The target is a DUF192 domain-containing protein from Brevibacterium. Its binding site is formed mainly by loops that present methionine, isoleucine and tryptophan side chains, bordered by a helical stretch rich in arginine and leucine.

Target sequence: MKNLNKKAREVCLTTPHGTDFRVKLAGTALRRLRGLFFSDAPALMIVPCSSVHSIGFNRPLEVAYIDKDGQVLTVKDLKPWNMHMPVRNAHAVLEANPGLLGQWGIDQGARIILAEET

Starting sequence of the 67-residue minibinder: SEDLDFLIARAAEVLAELVAQGATEENKDRVFKTFLPWAETEKDREELLAFMERYYDKLKKKKEAQQ

Structure prediction before any mutation:
């Protein structure tokens, strides 16, 4: 996560099983504030971030909390009109539609890396 | 407490967004119901509620003055 371009609109990541996937990136203050609220995207990475909310959102999300080394600390469900308290040591968040993190093999203890760093 | 400070800061952000988008009383009530259960103590919950009510009123008055 150290070499992440926070101004980019997307980021390419590698799953624990070596498959690349692309997600939208909220690396600026305005994009972080808006989250998935104003987007049809299936997933969003937010950096820096240690908590999220779903105020005004009418569908559930799954949220992976990621440390600065790219390790998934925990994965939590986020119900509509709700929030999470800050997760210790979280540096980034990957929020996604239900089932998508599972498709990518993203669970607690997984490591996510920047695909473009190779 | 640090948790109360976090809740106040996050509620301020959300209430400002809500008013900017043309808040309804129902949406305001949903925001209050979302935040209040996270306060650890009854004192913190009362303090959070008082903040949210005062700040929401302040934001509404400011927006009305711009019309």
């Amino acid at each position: 996560m150290k070499n992440l371009n926070k101004k980019a609109r997307e980021v390419c990541l590698t799953t624990p099983h070596g498959t690349d996937f692309r997600v939208k990136l909220a690396g600026t203050a305005l994009r972080r504030l808006r989250g998935l609220f104003f987007s049809d995207a299936p997933a969003l990475m937010i950096v820096p971030c240690s908590s999220v909310h779903s105020i005004g959102f009418n569908r559930p999300l799954e949220v992976a909390y990621i440390d600065k080394d790219g390790q998934v600390l925990t994965v939590k469900d986020l119900k509509p009109w709700n929030m999470h308290m800050p997760v210790r040591n979280a540096h980034a968040v990957l929020e996604a539609n239900p089932g998508l993190l599972g498709q990518w093999g993203i669970d607690q203890g997984a490591r996510i890396i920047l695909a473009e760093e190779t | 407490s640090e948790d109360l400070d976090f809740l106040i800061a996050r509620a301020a952000e959300v209430l400002a967004e809500l008013v900017a988008q043309g808040a309804t009383e129902e949406n305001k009530d949903r925001v209050f119901k979302t935040f209040l259960p996270w306060a650890e103590t009854e004192k913190d919950r009362e303090e959070l509620l008082a903040f949210m009510e005062r700040y929401y009123d302040k934001l509404k008055k400011k927006k009305e003055a711009q019309q």

In the starting design, Asp3, Phe6 and Leu7 of binder helix 1 and Phe35 and Trp38 of helix 2 gather around target Met83 and Met85. Binder Val14 and Thr34 meet target Ile55, while binder Asn27 and Arg30 lie against target Trp81. All structures and binding effects described here come from computation, not from experiment. Each variant is made from, and compared with, the best design up to that point, called the parent sequence.

The double replacement Val14→Thr/Trp38→Leu is expected to hurt binding. In the parent sequence, Val14 rests against target His53 and Ile55, and Trp38 against target Met83 and Met85. The variant cannot be placed reliably on the target, so its contacts are unknown. A hydroxyl at position 14 or the loss of the broad ring at position 38 could each weaken nonpolar packing, but their effects cannot be separated. Neither replacement is kept.

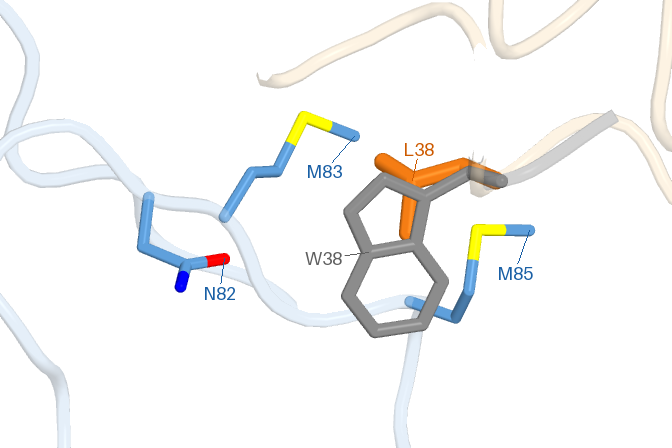
Trp38→Leu near target Asn82, Met83 and Met85, with the old side chain in gray, the new one in orange and target residues in blue. These views use one predicted model apiece and draw its polar contacts as dashes; the text counts only contacts that most of the models share.

Asn27→Trp gives a better predicted binder. The asparagine, in helix 2, touches only target Trp81, whereas the tryptophan also covers target Gly56. Glycine leaves its backbone accessible to a flat ring, so the gain plausibly comes from burying more of this loop surface. Elsewhere, binder Val31 gains contact with target Ile55, and binder Arg10 loses contact with target His53. Trp27 is carried forward.

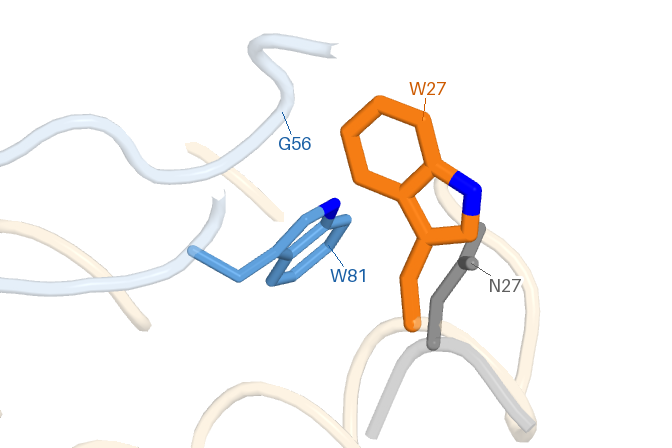
Asn27→Trp with target Gly56 and Trp81.

The Glu17→Met variant ranks lower and is set aside. Glu17, in helix 1, lies against target Arg32 and forms a salt bridge with it, while the uncharged methionine finds no lasting partner. Binder Val31 also loses its contact with target Ile55, and either loss may contribute in this parent sequence.

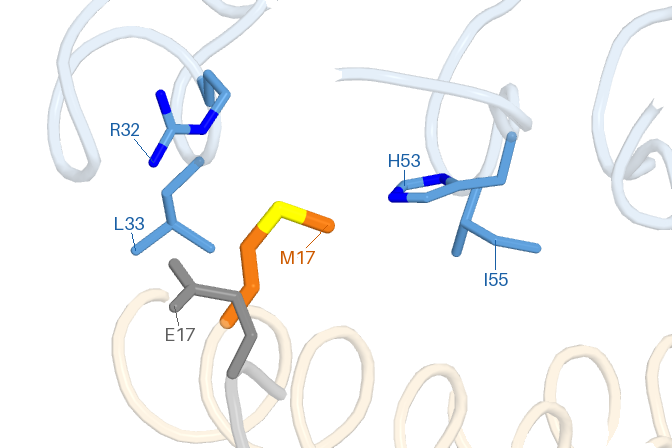
Glu17→Met with target Arg32, Leu33, His53 and Ile55.

Asp3→Arg is expected to help. Both side chains contact target Met85 from the start of helix 1, so the contacts alone do not explain the gain. One possibility is that the longer hydrocarbon stem of arginine suits a methionine neighbour better than a short carboxylate does. Arg3 joins Trp27 in the parent sequence.

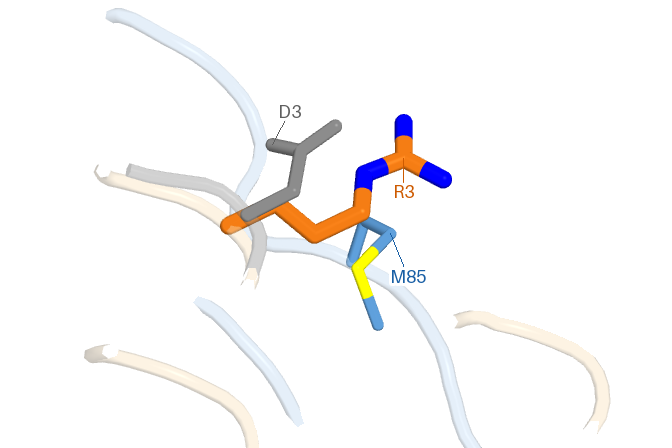
Asp3→Arg beside target Met85.

Arg10→Thr/Trp38→Met is a much poorer predicted binder. Arg10 hydrogen bonds to target Ser51, although it sits near the like charge of target Arg31; threonine gives up that bond and touches target Met83 instead. Met38 retains the tryptophan's contact with target Met83 but not with Met85. Packing of binder Val31 against target Ile55 and of binder Thr34 against target Asn82 is also lost, and a new salt bridge from binder Glu13 to target Arg32 evidently does not compensate. The decline cannot be assigned to either replacement alone, and both are dropped.

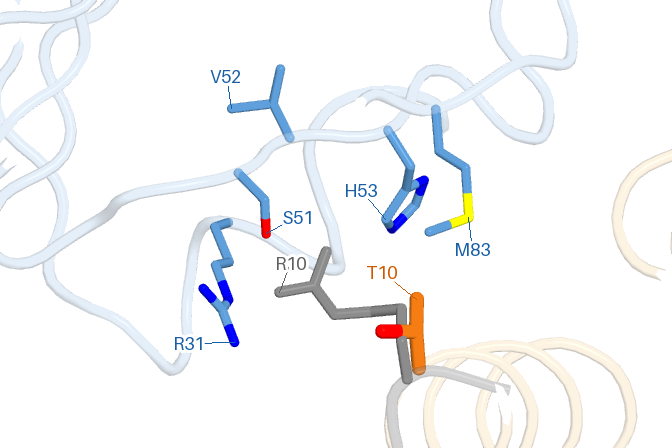
Arg10→Thr with target Arg31, Ser51, Val52, His53 and Met83.

With Glu17→Tyr, the design is expected to be a weaker binder. In the current parent sequence, Glu17 only grazes target Arg32, Leu33 and Leu36, whereas tyrosine settles against target Leu33, Arg34, Phe37 and Phe38. Binder Arg10 is no longer close to target Arg31, but binder Val31 loses target Ile55. The ring may gain its new contacts at the expense of the fit along the loops, and Glu17 stays.

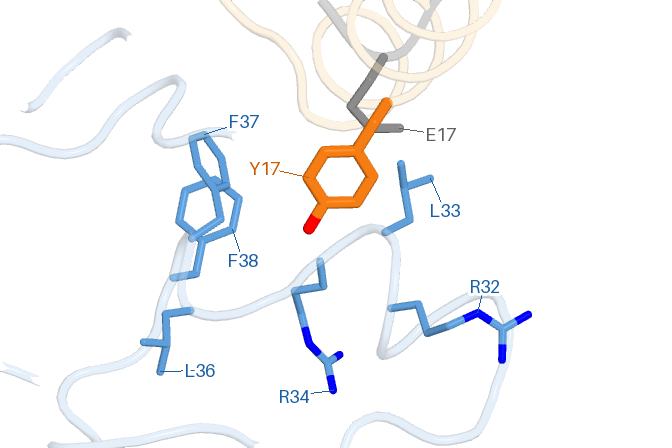
Glu17→Tyr with target Arg32, Leu33, Arg34, Leu36, Phe37 and Phe38.

Thr34→Arg ranks far lower than the parent sequence. Thr34, in helix 2, fits against target Ile55 and Asn82 and hydrogen bonds to the backbone of target Trp81. Arginine keeps that bond and adds one to Asn82, but loses the packing. Around it, binder Arg10 gains target His53 and Met83, and target Ile55 exchanges binder Val31 for binder Trp38. A long, charged side chain probably fits poorly in this largely nonpolar spot, even with an extra hydrogen bond, and the replacement is not kept.

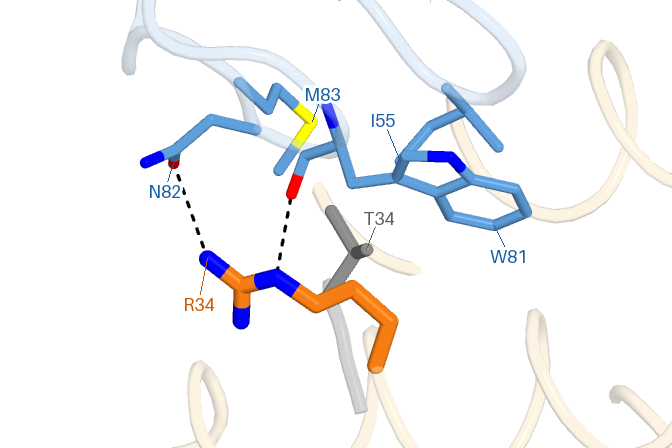
Thr34→Arg with target Ile55, Trp81, Asn82 and Met83.

Glu17→Phe is expected to hurt considerably and is discarded. The ring contacts target Leu33 and Phe37, where glutamate only skims the target helix, and binder Trp27 now also reaches target Phe37. As with tyrosine, binder Arg10 parts from target Arg31 and binder Val31 from target Ile55. Both aromatic replacements thus add local packing without a predicted benefit, though the contacts do not show why phenylalanine fares worse.

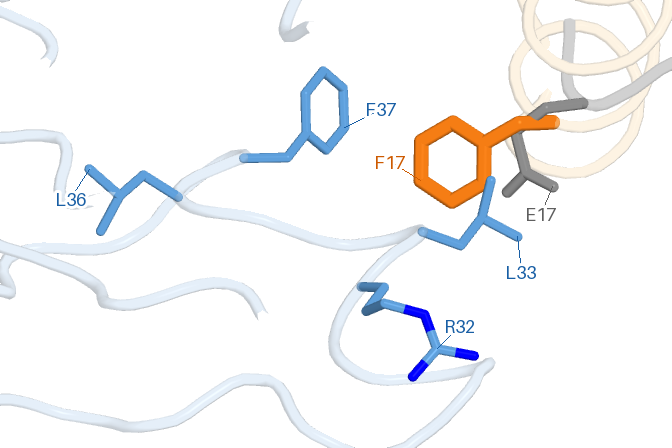
Glu17→Phe with target Arg32, Leu33, Leu36 and Phe37.

The Phe6→Thr variant is expected to be a much weaker binder. From helix 1, Phe6 spans target Ser51, Met83, Met85 and Pro86, of which threonine reaches only Pro86. Binder Arg10 also moves away from target Arg31. Aromatic rings pack well against both methionine and proline, and the small, polar replacement probably leaves much of this patch uncovered. Phe6 is retained.

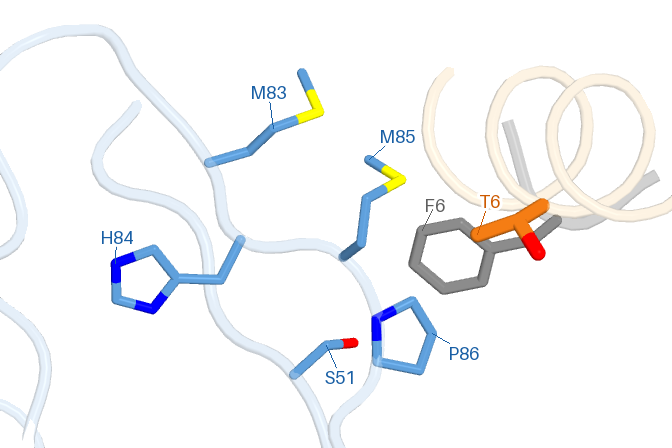
Phe6→Thr with target Ser51, Met83, His84, Met85 and Pro86.

Phe6→Ser also ranks far lower, leaving the parent sequence unchanged. The modelled complex is too uncertain for any contacts to be assigned. Serine is smaller still than threonine, so the result is consistent with a need for a large nonpolar side chain over the target's methionines and Pro86.

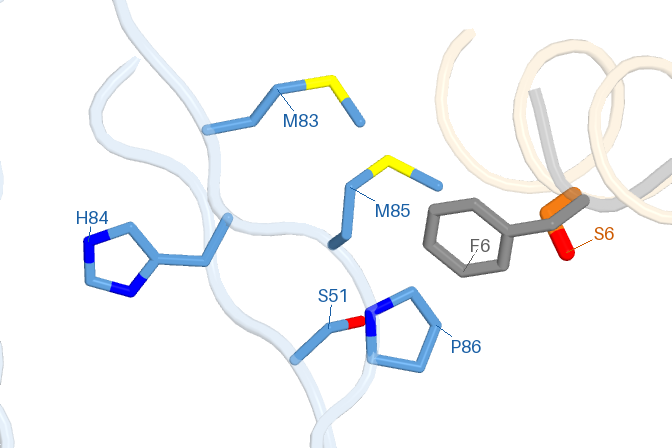
Phe6→Ser with target Ser51, Met83, His84, Met85 and Pro86.

Trp38→Phe is expected to make little difference. Phenylalanine preserves the contacts with target Met83 and Met85, and the only change elsewhere is that binder Arg10 no longer lies near target Arg31. A smaller aromatic ring appears sufficient to span the methionines, but it offers no predicted advantage, and Trp38 stays.

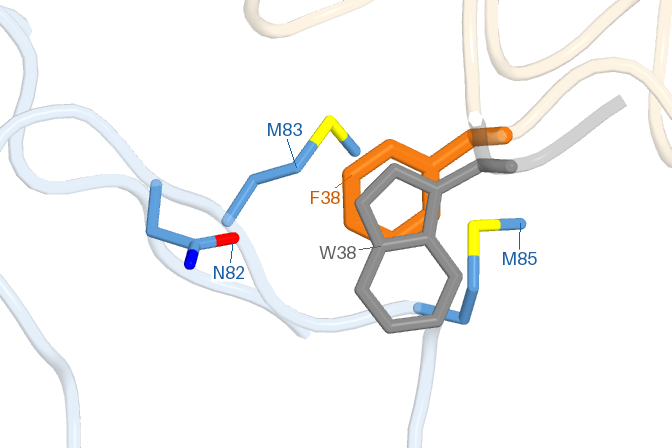
Trp38→Phe with target Asn82, Met83 and Met85.

Val31→Thr/Thr34→Val ranks higher. Val34 cannot make the threonine's hydrogen bond to the backbone of target Trp81, but it keeps the contacts with target Ile55 and Asn82 and adds packing against Trp81 and Met83. Thr31 only brushes target Ile55 and Trp81, whereas Val31 sits against Ile55. Valine resembles threonine in shape, with a methyl in place of the hydroxyl, so better nonpolar packing at position 34 is a plausible explanation, although neither replacement is tested alone. Both enter the parent sequence.

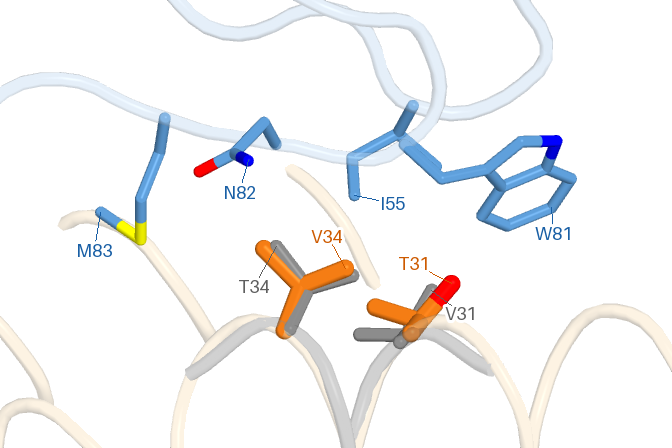
Val31→Thr/Thr34→Val with target Ile55, Trp81, Asn82 and Met83.

Trp38→Tyr ranks about level with this new parent sequence and is not adopted. Like tryptophan, tyrosine lies against target Met83 and Met85, and it adds hydrogen bonds to target Asn82 and the backbone of Met83. These bonds may do little more than repay the cost of removing water from the polar groups. Together with the phenylalanine variant, this suggests that aromatic packing is what matters at position 38.

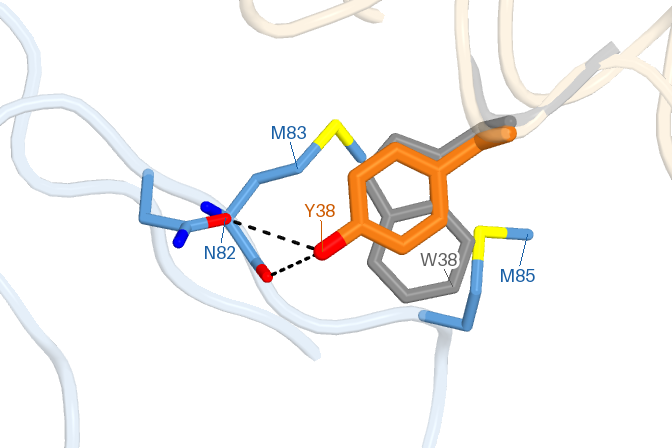
Trp38→Tyr with target Asn82, Met83 and Met85.

Arg10→Ala is expected neither to help nor to hurt appreciably, and Arg10 remains. Alanine makes no persistent contact, so both the hydrogen bond to target Ser51 and the like-charge approach to target Arg31 disappear, and these effects may cancel. Binder Glu17 and Gln21 also gain contact with target Leu33 and Leu36, respectively. The earlier decline with Arg10→Thr/Trp38→Met may therefore reflect more than removal of the arginine, although the parent sequences differ.

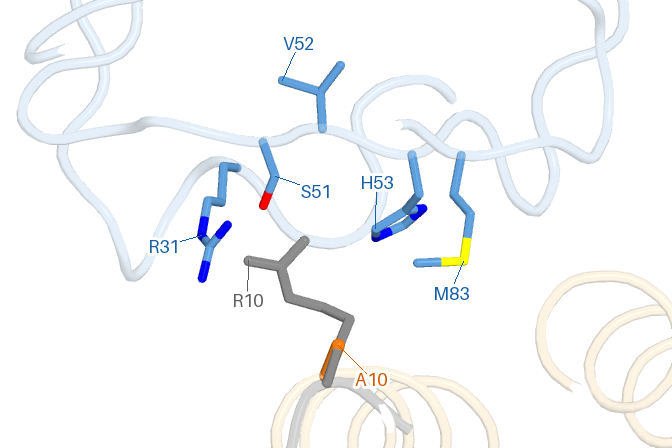
Arg10→Ala with target Arg31, Ser51, Val52, His53 and Met83.

Glu17→Met, made again in the current parent sequence, ranks about the same and is not carried forward. Here glutamate has only glancing contact with target Arg32 and Leu33, and methionine reaches target Phe37. Binder Gln21 gains target Phe38, while binder Arg10 draws away from target Arg31. The same replacement ranks lower in the earlier setting, perhaps because there it removes a salt bridge and a contact of binder Val31 that this parent sequence already lacks.

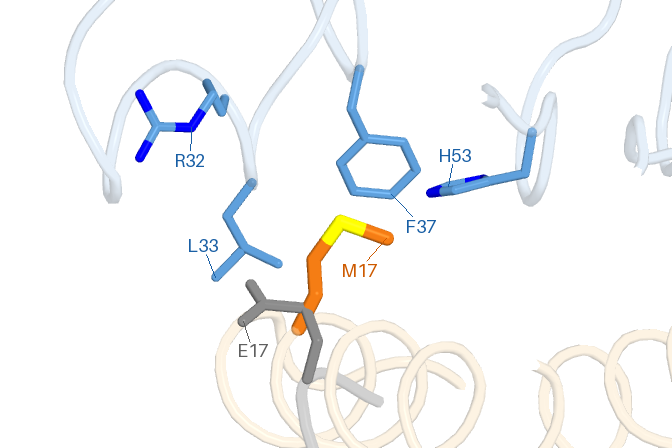
Glu17→Met with target Arg32, Leu33, Phe37 and His53.

Thr31→Leu/Val34→Glu yields a far poorer predicted binder and is rejected. In the parent sequence, Thr31 is at the margin of the interface, while Val34 nestles among target Ile55, Trp81, Asn82 and Met83. No dependable binding arrangement emerges for the variant. Burying a carboxylate at position 34 is likely to be costly, in line with the result for arginine there, but the bulkier Leu31 may also contribute.

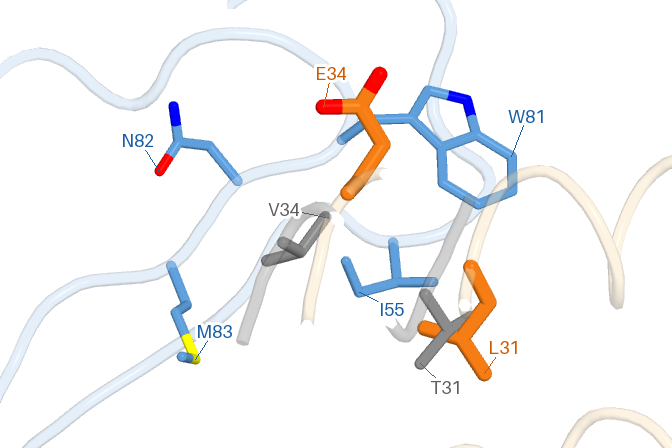
Thr31→Leu/Val34→Glu with target Ile55, Trp81, Asn82 and Met83.

The best design of the series carries Asp3→Arg/Asn27→Trp/Val31→Thr/Thr34→Val. It ranks far higher than the starting design, and its interface is predicted with confidence.

Final sequence: SERLDFLIARAAEVLAELVAQGATEEWKDRTFKVFLPWAETEKDREELLAFMERYYDKLKKKKEAQQ

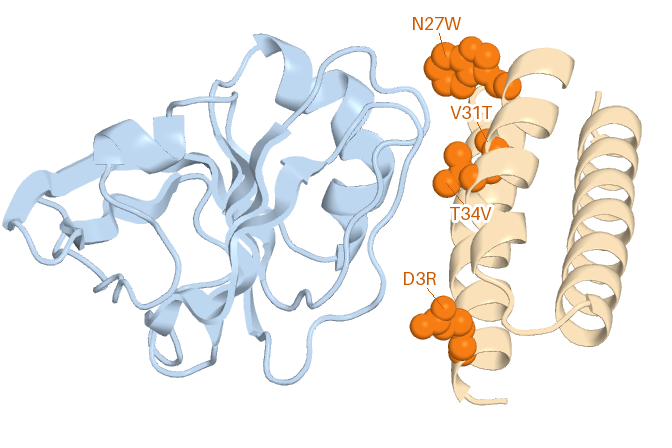
The whole final complex, with the target in pale blue, the binder in pale orange and the side chains that differ from the start as orange spheres.

The predictions favor a binder that covers this target's loops with closely fitting nonpolar side chains. Around target Met83, Met85 and Pro86, they favor phenylalanine at binder position 6 and an aromatic ring at position 38, where tryptophan, phenylalanine and tyrosine serve about equally. Binder Leu7 and Phe35 complete this patch, and arginine is preferred to aspartate at position 3. Around target Ile55, Gly56 and Trp81, they favor tryptophan at position 27 and a compact, uncharged residue at position 34, best as valine paired with Thr31, with binder Val14 and Arg30 supplying further contacts. Position 10 tolerates alanine, and methionine is tolerated at position 17 in only one of the settings tried. The predictions argue against small polar residues at position 6, charged residues at position 34 and aromatic rings at position 17, and they do not reward extra hydrogen bonds or contacts for their own sake.